Student: The target is a CipC-like antibiotic response protein from Mucoromycotina: MTHHEETYNRLQNIDKANEEEHKSEWTHELLAGAAGFEALHLLNKKKKAEGQEVDHALAKELLAGFASASVDGFVESKGMNWIDKQKAKHHAKEEAEKLYSNETGFQF

The starting binder is a nanobody: QLQLVESGGGLVQAGGSMRLSCAASRNIIRMLMGWHRQAPGKQRELVAKIYYKITNYADSVKGRFTISRDNTKNTVYLQMNSLKVEDTAVYYCAADGLVTDKDYWGQGTQVTVSS

Co-folded model of the target and the binder:
Amino acid sequence: MTHHEETYNRLQNIDKANEEEHKSEWTHELLAGAAGFEALHLLNKKKKAEGQEVDHALAKELLAGFASASVDGFVESKGMNWIDKQKAKHHAKEEAEKLYSNETGFQF
Amino acid sequence: QLQLVESGGGLVQAGGSMRLSCAASRNIIRMLMGWHRQAPGKQRELVAKIYYKITNYADSVKGRFTISRDNTKNTVYLQMNSLKVEDTAVYYCAADGLVTDKDYWGQGTQVTVSS
């Protein structure tokens, strides 16, 4: 949890103007971790805002969508065009599911 | 800091259309953006929200309102069609930094739907 949050915070500080300085540092695995972390937060905000239980099957679908959108948003906003988005999205979904399982105890 | 400025409100007849704009002072691509409204004597309620291309709407506006964004202009829109008197409220633009627990709000714009 702490390393995902630290990775997320570092990624937030990247600027399109300095993308070449960060290119070798950021891989699709590191981006996927940050996106997975963000996806779980989005799910938790949805659950809190709607005040309803979200079953695990629906949670899995929502996490996949949020993780994919998070990857797209990072790539677009930070200019990370060297990233293999399909690999990043796949790994981000897996990271989000892992974090969800750690939080809830439910295994997919 | 993020500043949000709404525009586009005013008086409109029932059945009409109106588009609200929310100009942000910086890049909003990765923020959870939304529109809320508060009618006199009521609590503020969520109308619509958008994260990247994922949208969500209150049941009372589904099919009538559309939230969208233009990331090149750092602007979020609310297209309101088939307006009803019940849509009369002050509409607020909001931004959520997700994991930072910081919420940003605009000053609001009045929308009045006359019968």
């Amino acid at each position: 949890m702490t390393h995902h949050e630290e990775t997320y915070n570092r990624l937030q500080n990247i600027d399109k103007a300095n993308e070449e300085e960060h290119k070798s540092e950021w891989t699709h695995e590191l981006l996927a971790g940050a996106a997975g972390f963000e996806a779980l937060h989005l799910l938790n905000k949805k659950k809190k805002a709607e005040g309803q239980e979200v079953d695990h099957a629906l949670a899995k679908e929502l996490l996949a969508g949020f993780a994919s959108a998070s990857v797209d948003g990072f790539v677009e906003s930070k200019g990370m065009n060297w990233i293999d988005k399909q690999k990043a999205k796949h790994h981000a979904k897996e990271e989000a599911e892992k974090l969800y399982s750690n939080e809830t105890g439910f295994q997919f | 800091q993020l500043q949000l400025v709404e525009s586009g409100g005013g008086l409109v007849q029932a059945g009409g259309s109106m588009r609200l704009s929310c100009a942000a002072s910086r890049n909003i691509i990765r923020m959870l953006m939304g529109w809320h409204r508060q009618a006199p004597g009521k609590q503020r309620e969520l109308v619509a929200k958008i994260y990247y291309k994922i949208t969500n709407y209150a049941d009372s506006v589904k099919g009538r309102f559309t939230i969208s964004r233009d990331n090149t202009k750092n602007t979020v829109y609310l297209q309101m069609n088939s307006l009803k008197v019940e849509d009369t409220a002050v509409y607020y633009c909001a931004a959520d930094g997700l994991v930072t627990d910081k919420d940003y709000w605009g000053q609001g714009t009045q929308v009045t739907v006359s019968s």

Where do they meet?

Tutor: On a helical surface of the target. The binder's CDR1 reaches target Glu38 and Ser77, CDR2 lies around target Ala69, and CDR3 meets target Phe37, Leu42 and Lys45. Numbering is sequential along each chain, with no antibody scheme. All structures here are predicted, and every binding outcome is inferred from them rather than measured.

Student: What does K49F do in CDR2?

Tutor: Predicted affinity decreases. Binder Lys49 only grazes target Ala49, and with phenylalanine the model cannot place the binder reliably. That faint original contact doesn't explain the loss.

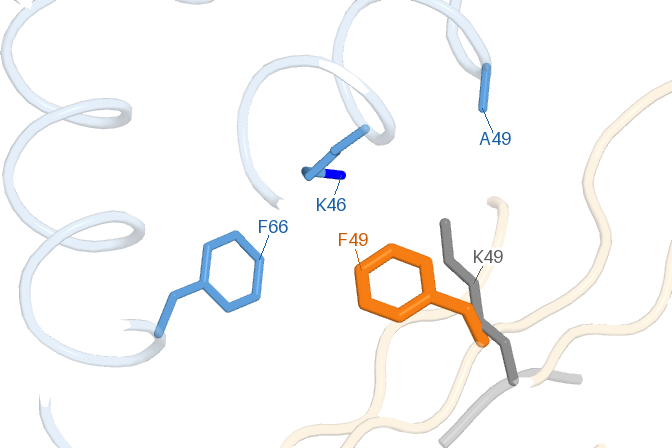
K49F near target Lys46, Ala49 and Phe66, with the old side chain gray, the new one orange and target residues blue. Each close-up shows one of several predicted models, with close polar atoms joined by dashes; a bond that most other predictions lack is treated as absent in the text.

Student: And Y52M, in the same loop?

Tutor: This design is predicted to bind more tightly and becomes the current lead. Methionine keeps tyrosine's packing against target Ala69, Asp72 and Gly73 but gives up its hydrogen bond to Glu76. A flexible chain may fit this patch better than a rigid ring.

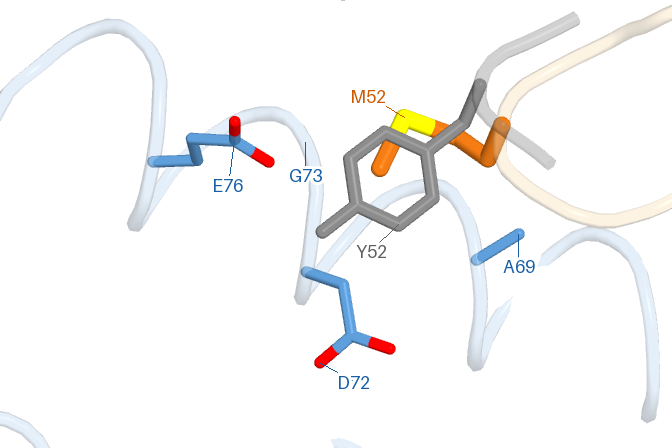
Y52M beside target Ala69, Asp72, Gly73 and Glu76.

Student: What about D101Q in CDR3?

Tutor: Predicted affinity is about the same, so the current lead keeps Asp101. Its salt bridge to target Lys45 appears dispensable, since glutamine does as well without any lasting contact.

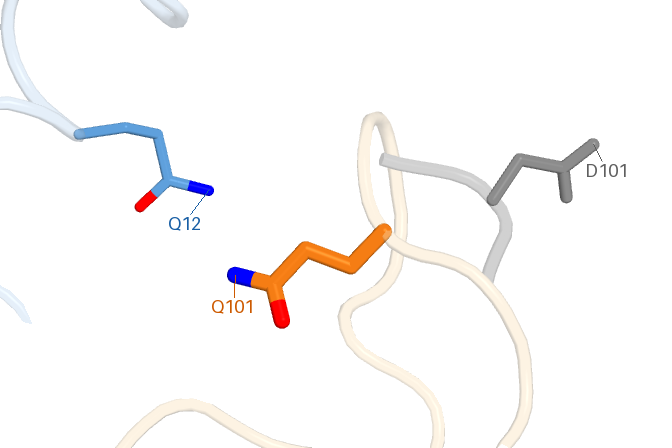
D101Q with target Gln12, the old binder overlaid on the new pose.

Student: How does R30Y fare in CDR1?

Tutor: It is far less likely to bind, by the model. Binder Arg30 forms a salt bridge with target Glu38, hydrogen-bonds to Tyr8 and Gln12, and rests against Gly73, Phe74 and Ser77. Tyrosine lacks the charge, and no dependable pose emerges.

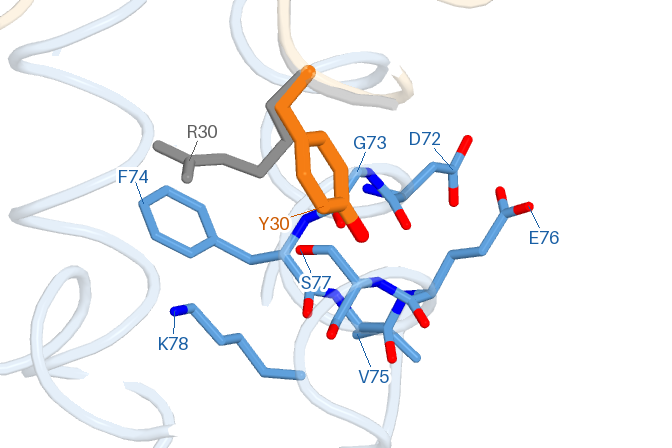
R30Y overlaid on the earlier pose, near target Gly73, Phe74 and Ser77.

Student: What happens with I54H in CDR2?

Tutor: Predicted affinity decreases sharply. Binder Ile54 sits against target Phe66 and Ala69, while the histidine design has no trustworthy placement. A polar ring probably suits that nonpolar patch poorly.

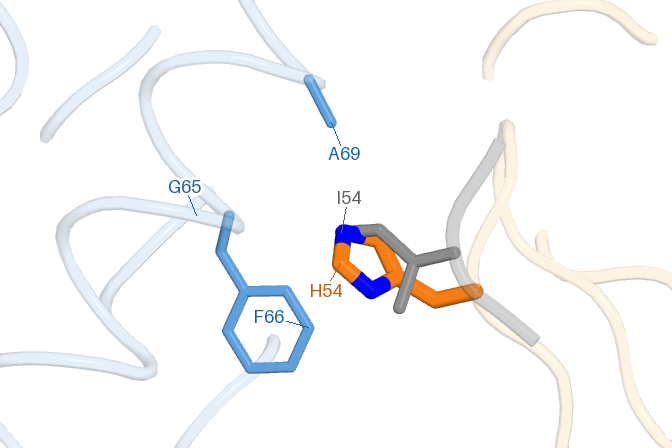
I54H beside target Gly65, Phe66 and Ala69.

Student: And I54L?

Tutor: It is predicted to bind more weakly. Leucine still meets target Phe66 and Ala69, but elsewhere binder Leu98 loses its packing against target Lys45. The isomers branch differently, so shape seems to matter alongside hydrophobicity.

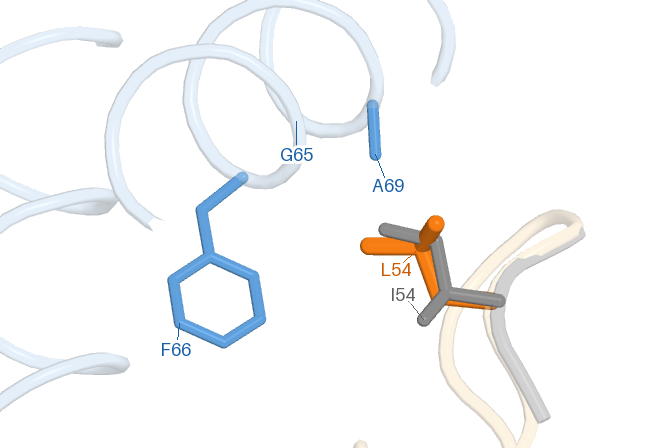
I54L with target Gly65, Phe66 and Ala69.

Student: What does I29K do in CDR1?

Tutor: The model makes binding much less likely. Binder Ile29 lies against target Glu76 and Ser77. Lysine might look like a partner for that glutamate, yet it yields no convincing complex, so a nearby opposite charge is no guarantee.

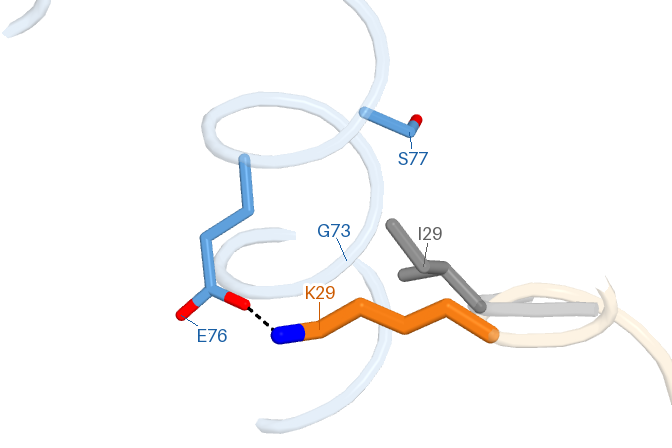
I29K near target Gly73, Glu76 and Ser77.

Student: How about I29S?

Tutor: Predicted affinity decreases. Serine merely brushes target Ser77 and no longer reaches Glu76, while binder Met52 loses contact with target Asp72. Isoleucine's nonpolar bulk may help seat both loops.

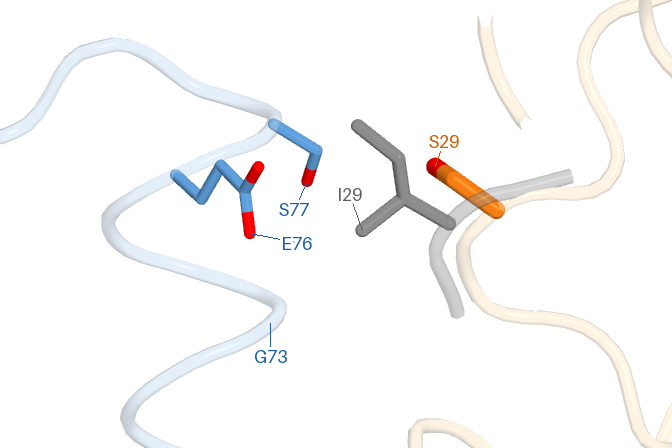
I29S beside target Gly73, Glu76 and Ser77.

Student: What comes of R30S?

Tutor: This design is predicted to bind far more weakly, and its placement is uncertain. Serine is neutral and presumably too short to replace arginine's links to target Tyr8, Gln12 and Glu38.

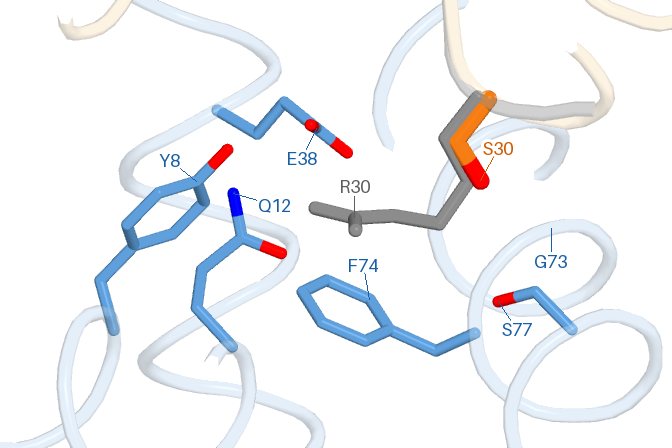
R30S overlaid on the earlier pose, with target Tyr8, Gln12 and Glu38.

Student: And Y51I in CDR2?

Tutor: There is a large decrease in predicted affinity. Binder Tyr51 hydrogen-bonds to target Glu38 and nestles against Leu42, Ala69 and Ser70. Isoleucine has neither the hydroxyl nor the ring, which may be why the model settles on no clear pose.

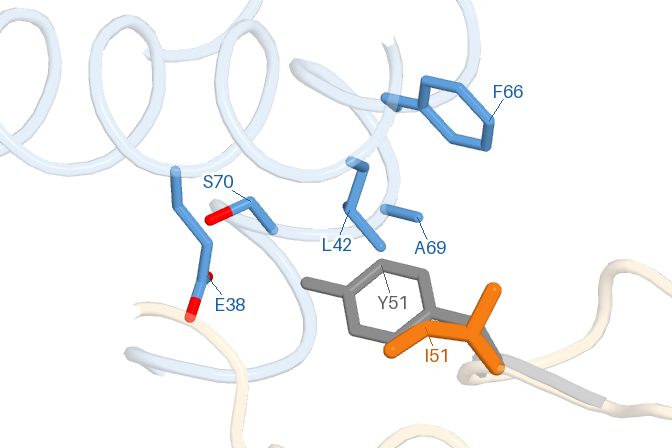
Y51I overlaid on the earlier pose, with target Glu38, Leu42, Ala69 and Ser70.

Student: What about N56E, also in CDR2?

Tutor: Predicted affinity increases, making Y52M+N56E the current lead. Binder Asn56 has no stable partner, whereas glutamate forms a salt bridge with target Lys46. That attraction apparently outweighs repulsion from nearby target Glu50.

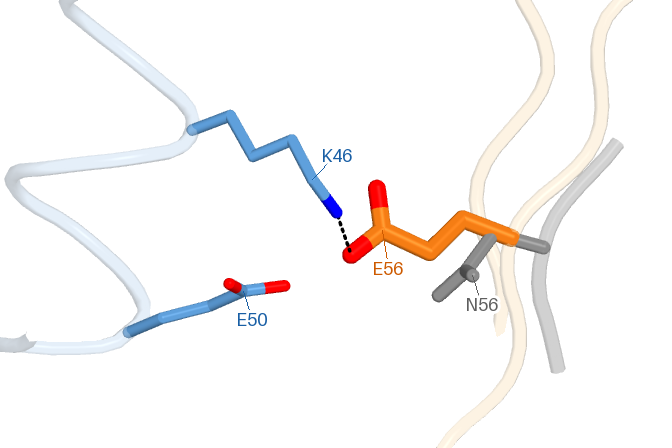
N56E with target Lys46 and Glu50.

Student: How does R30G do on that background?

Tutor: It is much less likely to bind, by the model, with no reliable pose. In the current lead, Arg30 sits near the like charge of target Lys78 but still bonds to target Tyr8 and Glu38. Glycine removes the whole side chain and may also loosen the loop.

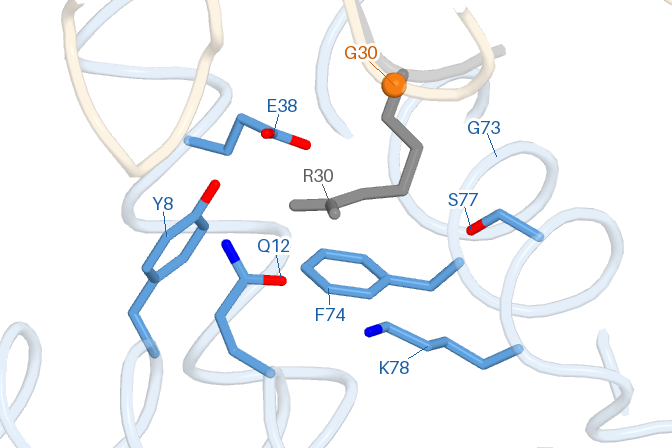
R30G overlaid on the earlier pose, with target Tyr8, Glu38 and Lys78.

Student: And Y51W?

Tutor: Predicted affinity decreases steeply. Tryptophan keeps tyrosine's packing and also presses against target Glu38 and Phe66, but the hydrogen bond to Glu38 disappears, and binder Met52 loses target Asp72. Extra surface seemingly cannot replace a well-placed hydroxyl.

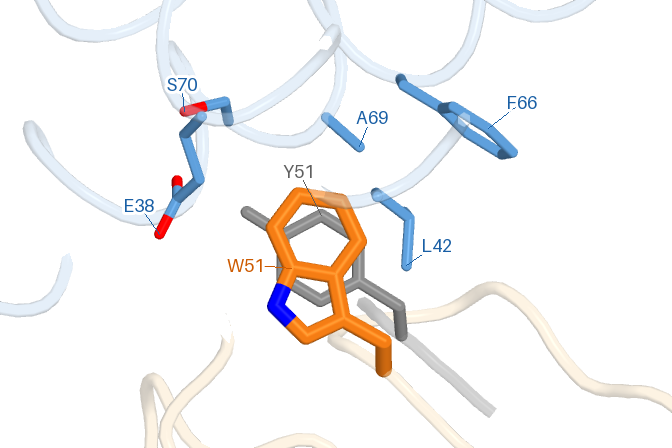
Y51W among target Glu38, Leu42, Phe66, Ala69 and Ser70.

Student: What does L98V do in CDR3?

Tutor: It is predicted to bind more tightly, so the edit joins the current lead. Valine keeps leucine's contacts with target Glu38, Leu42 and Lys45, and its backbone hydrogen-bonds to Lys45, a bond seen at the start but absent from Y52M+N56E. Binder Val99 gains contact with target Glu38, while binder Arg30 loses target Ser77. The shorter side chain may let CDR3 settle closer.

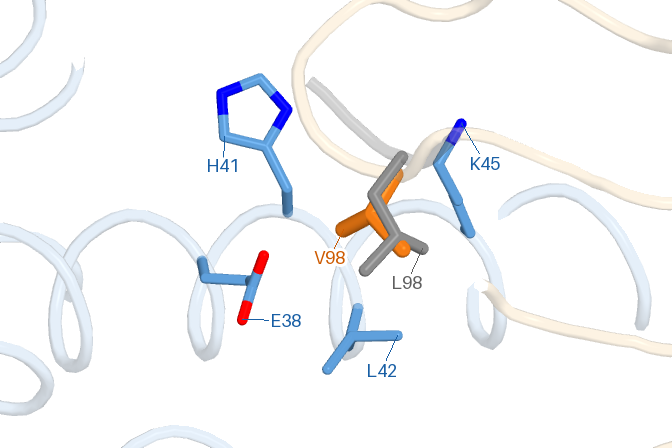
L98V beside target Glu38, His41, Leu42 and Lys45.

Student: What happens with R30T?

Tutor: Binding becomes far less likely, by the model, which finds no secure placement. Threonine can form hydrogen bonds, but probably cannot span target Tyr8, Gln12 and Glu38 as arginine does.

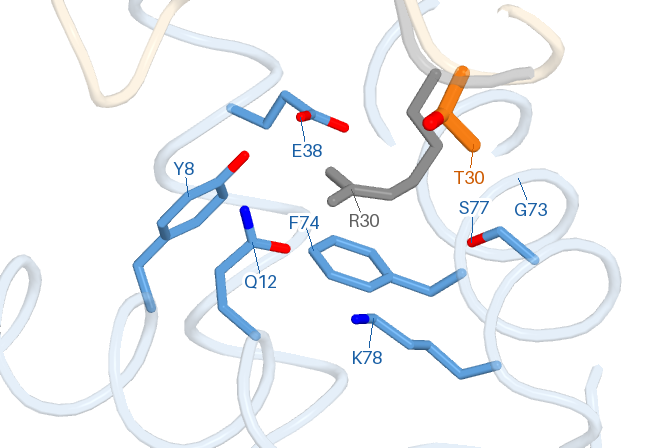
R30T overlaid on the earlier pose, near target Tyr8, Gln12 and Glu38.

Student: And R30W?

Tutor: This design is predicted to bind much more weakly, and its pose is unresolved. Tryptophan offers bulk where arginine meets target Gly73 and Phe74, but no charge for Glu38. With small and aromatic replacements alike faring poorly, the position seems to need reach and positive charge together.

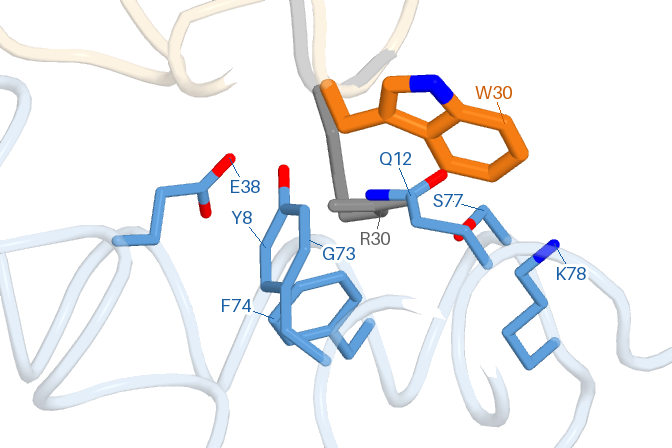
R30W among target Tyr8, Gln12, Glu38, Gly73 and Phe74.

Student: How does I54N fare?

Tutor: Predicted affinity decreases. In the current lead, Ile54 rests on target Phe66, whereas asparagine only skims target Gly65, Phe66 and Ala69. Binder Arg30 regains target Ser77, but that apparently doesn't offset the lost nonpolar packing.

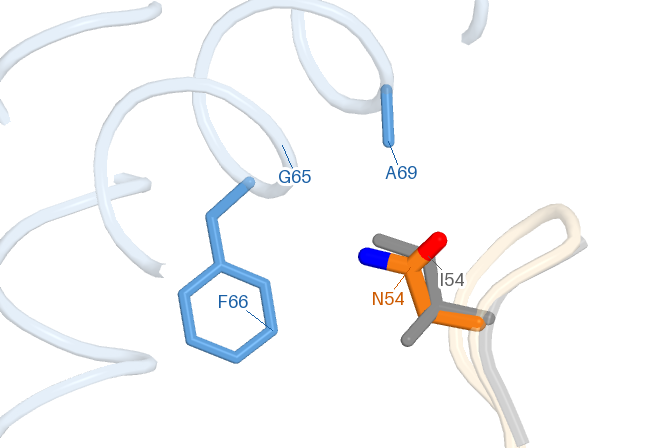
I54N near target Gly65, Phe66 and Ala69.

Student: Which design ranks highest overall?

Tutor: Y52M+N56E+L98V, which has a confidently modelled interface and is predicted to bind far more tightly than the start: QLQLVESGGGLVQAGGSMRLSCAASRNIIRMLMGWHRQAPGKQRELVAKIYMKITEYADSVKGRFTISRDNTKNTVYLQMNSLKVEDTAVYYCAADGVVTDKDYWGQGTQVTVSS

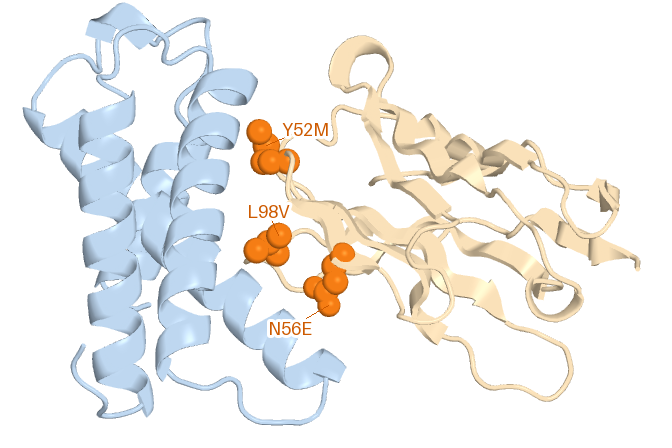
The whole final complex, target pale blue and binder pale orange, with the side chains changed by Y52M+N56E+L98V as orange spheres.

Student: So what does this target want from a binder?

Tutor: The predictions favor binder Arg30 and Tyr51 as the core, both engaging target Glu38, the first through a salt bridge and the second through a hydrogen bond. Around them, they favor nonpolar side chains of particular shapes: binder Ile29 against target Glu76 and Ser77, binder Met52 over target Ala69 and Gly73, binder Ile54 on target Phe66, and the binder's compact Val98 by target Leu42. Binder Val99 and Asp96 also contact the target, though no edit tests them.

At the edge, an acidic residue at binder position 56 is favored for pairing with target Lys46, while the charge on binder Asp101 seems optional. The predictions argue against replacing the binder's Arg30 or Tyr51, even with a large aromatic residue, against phenylalanine at 49, against polar or charged side chains at 29, and against polar side chains or even leucine at 54.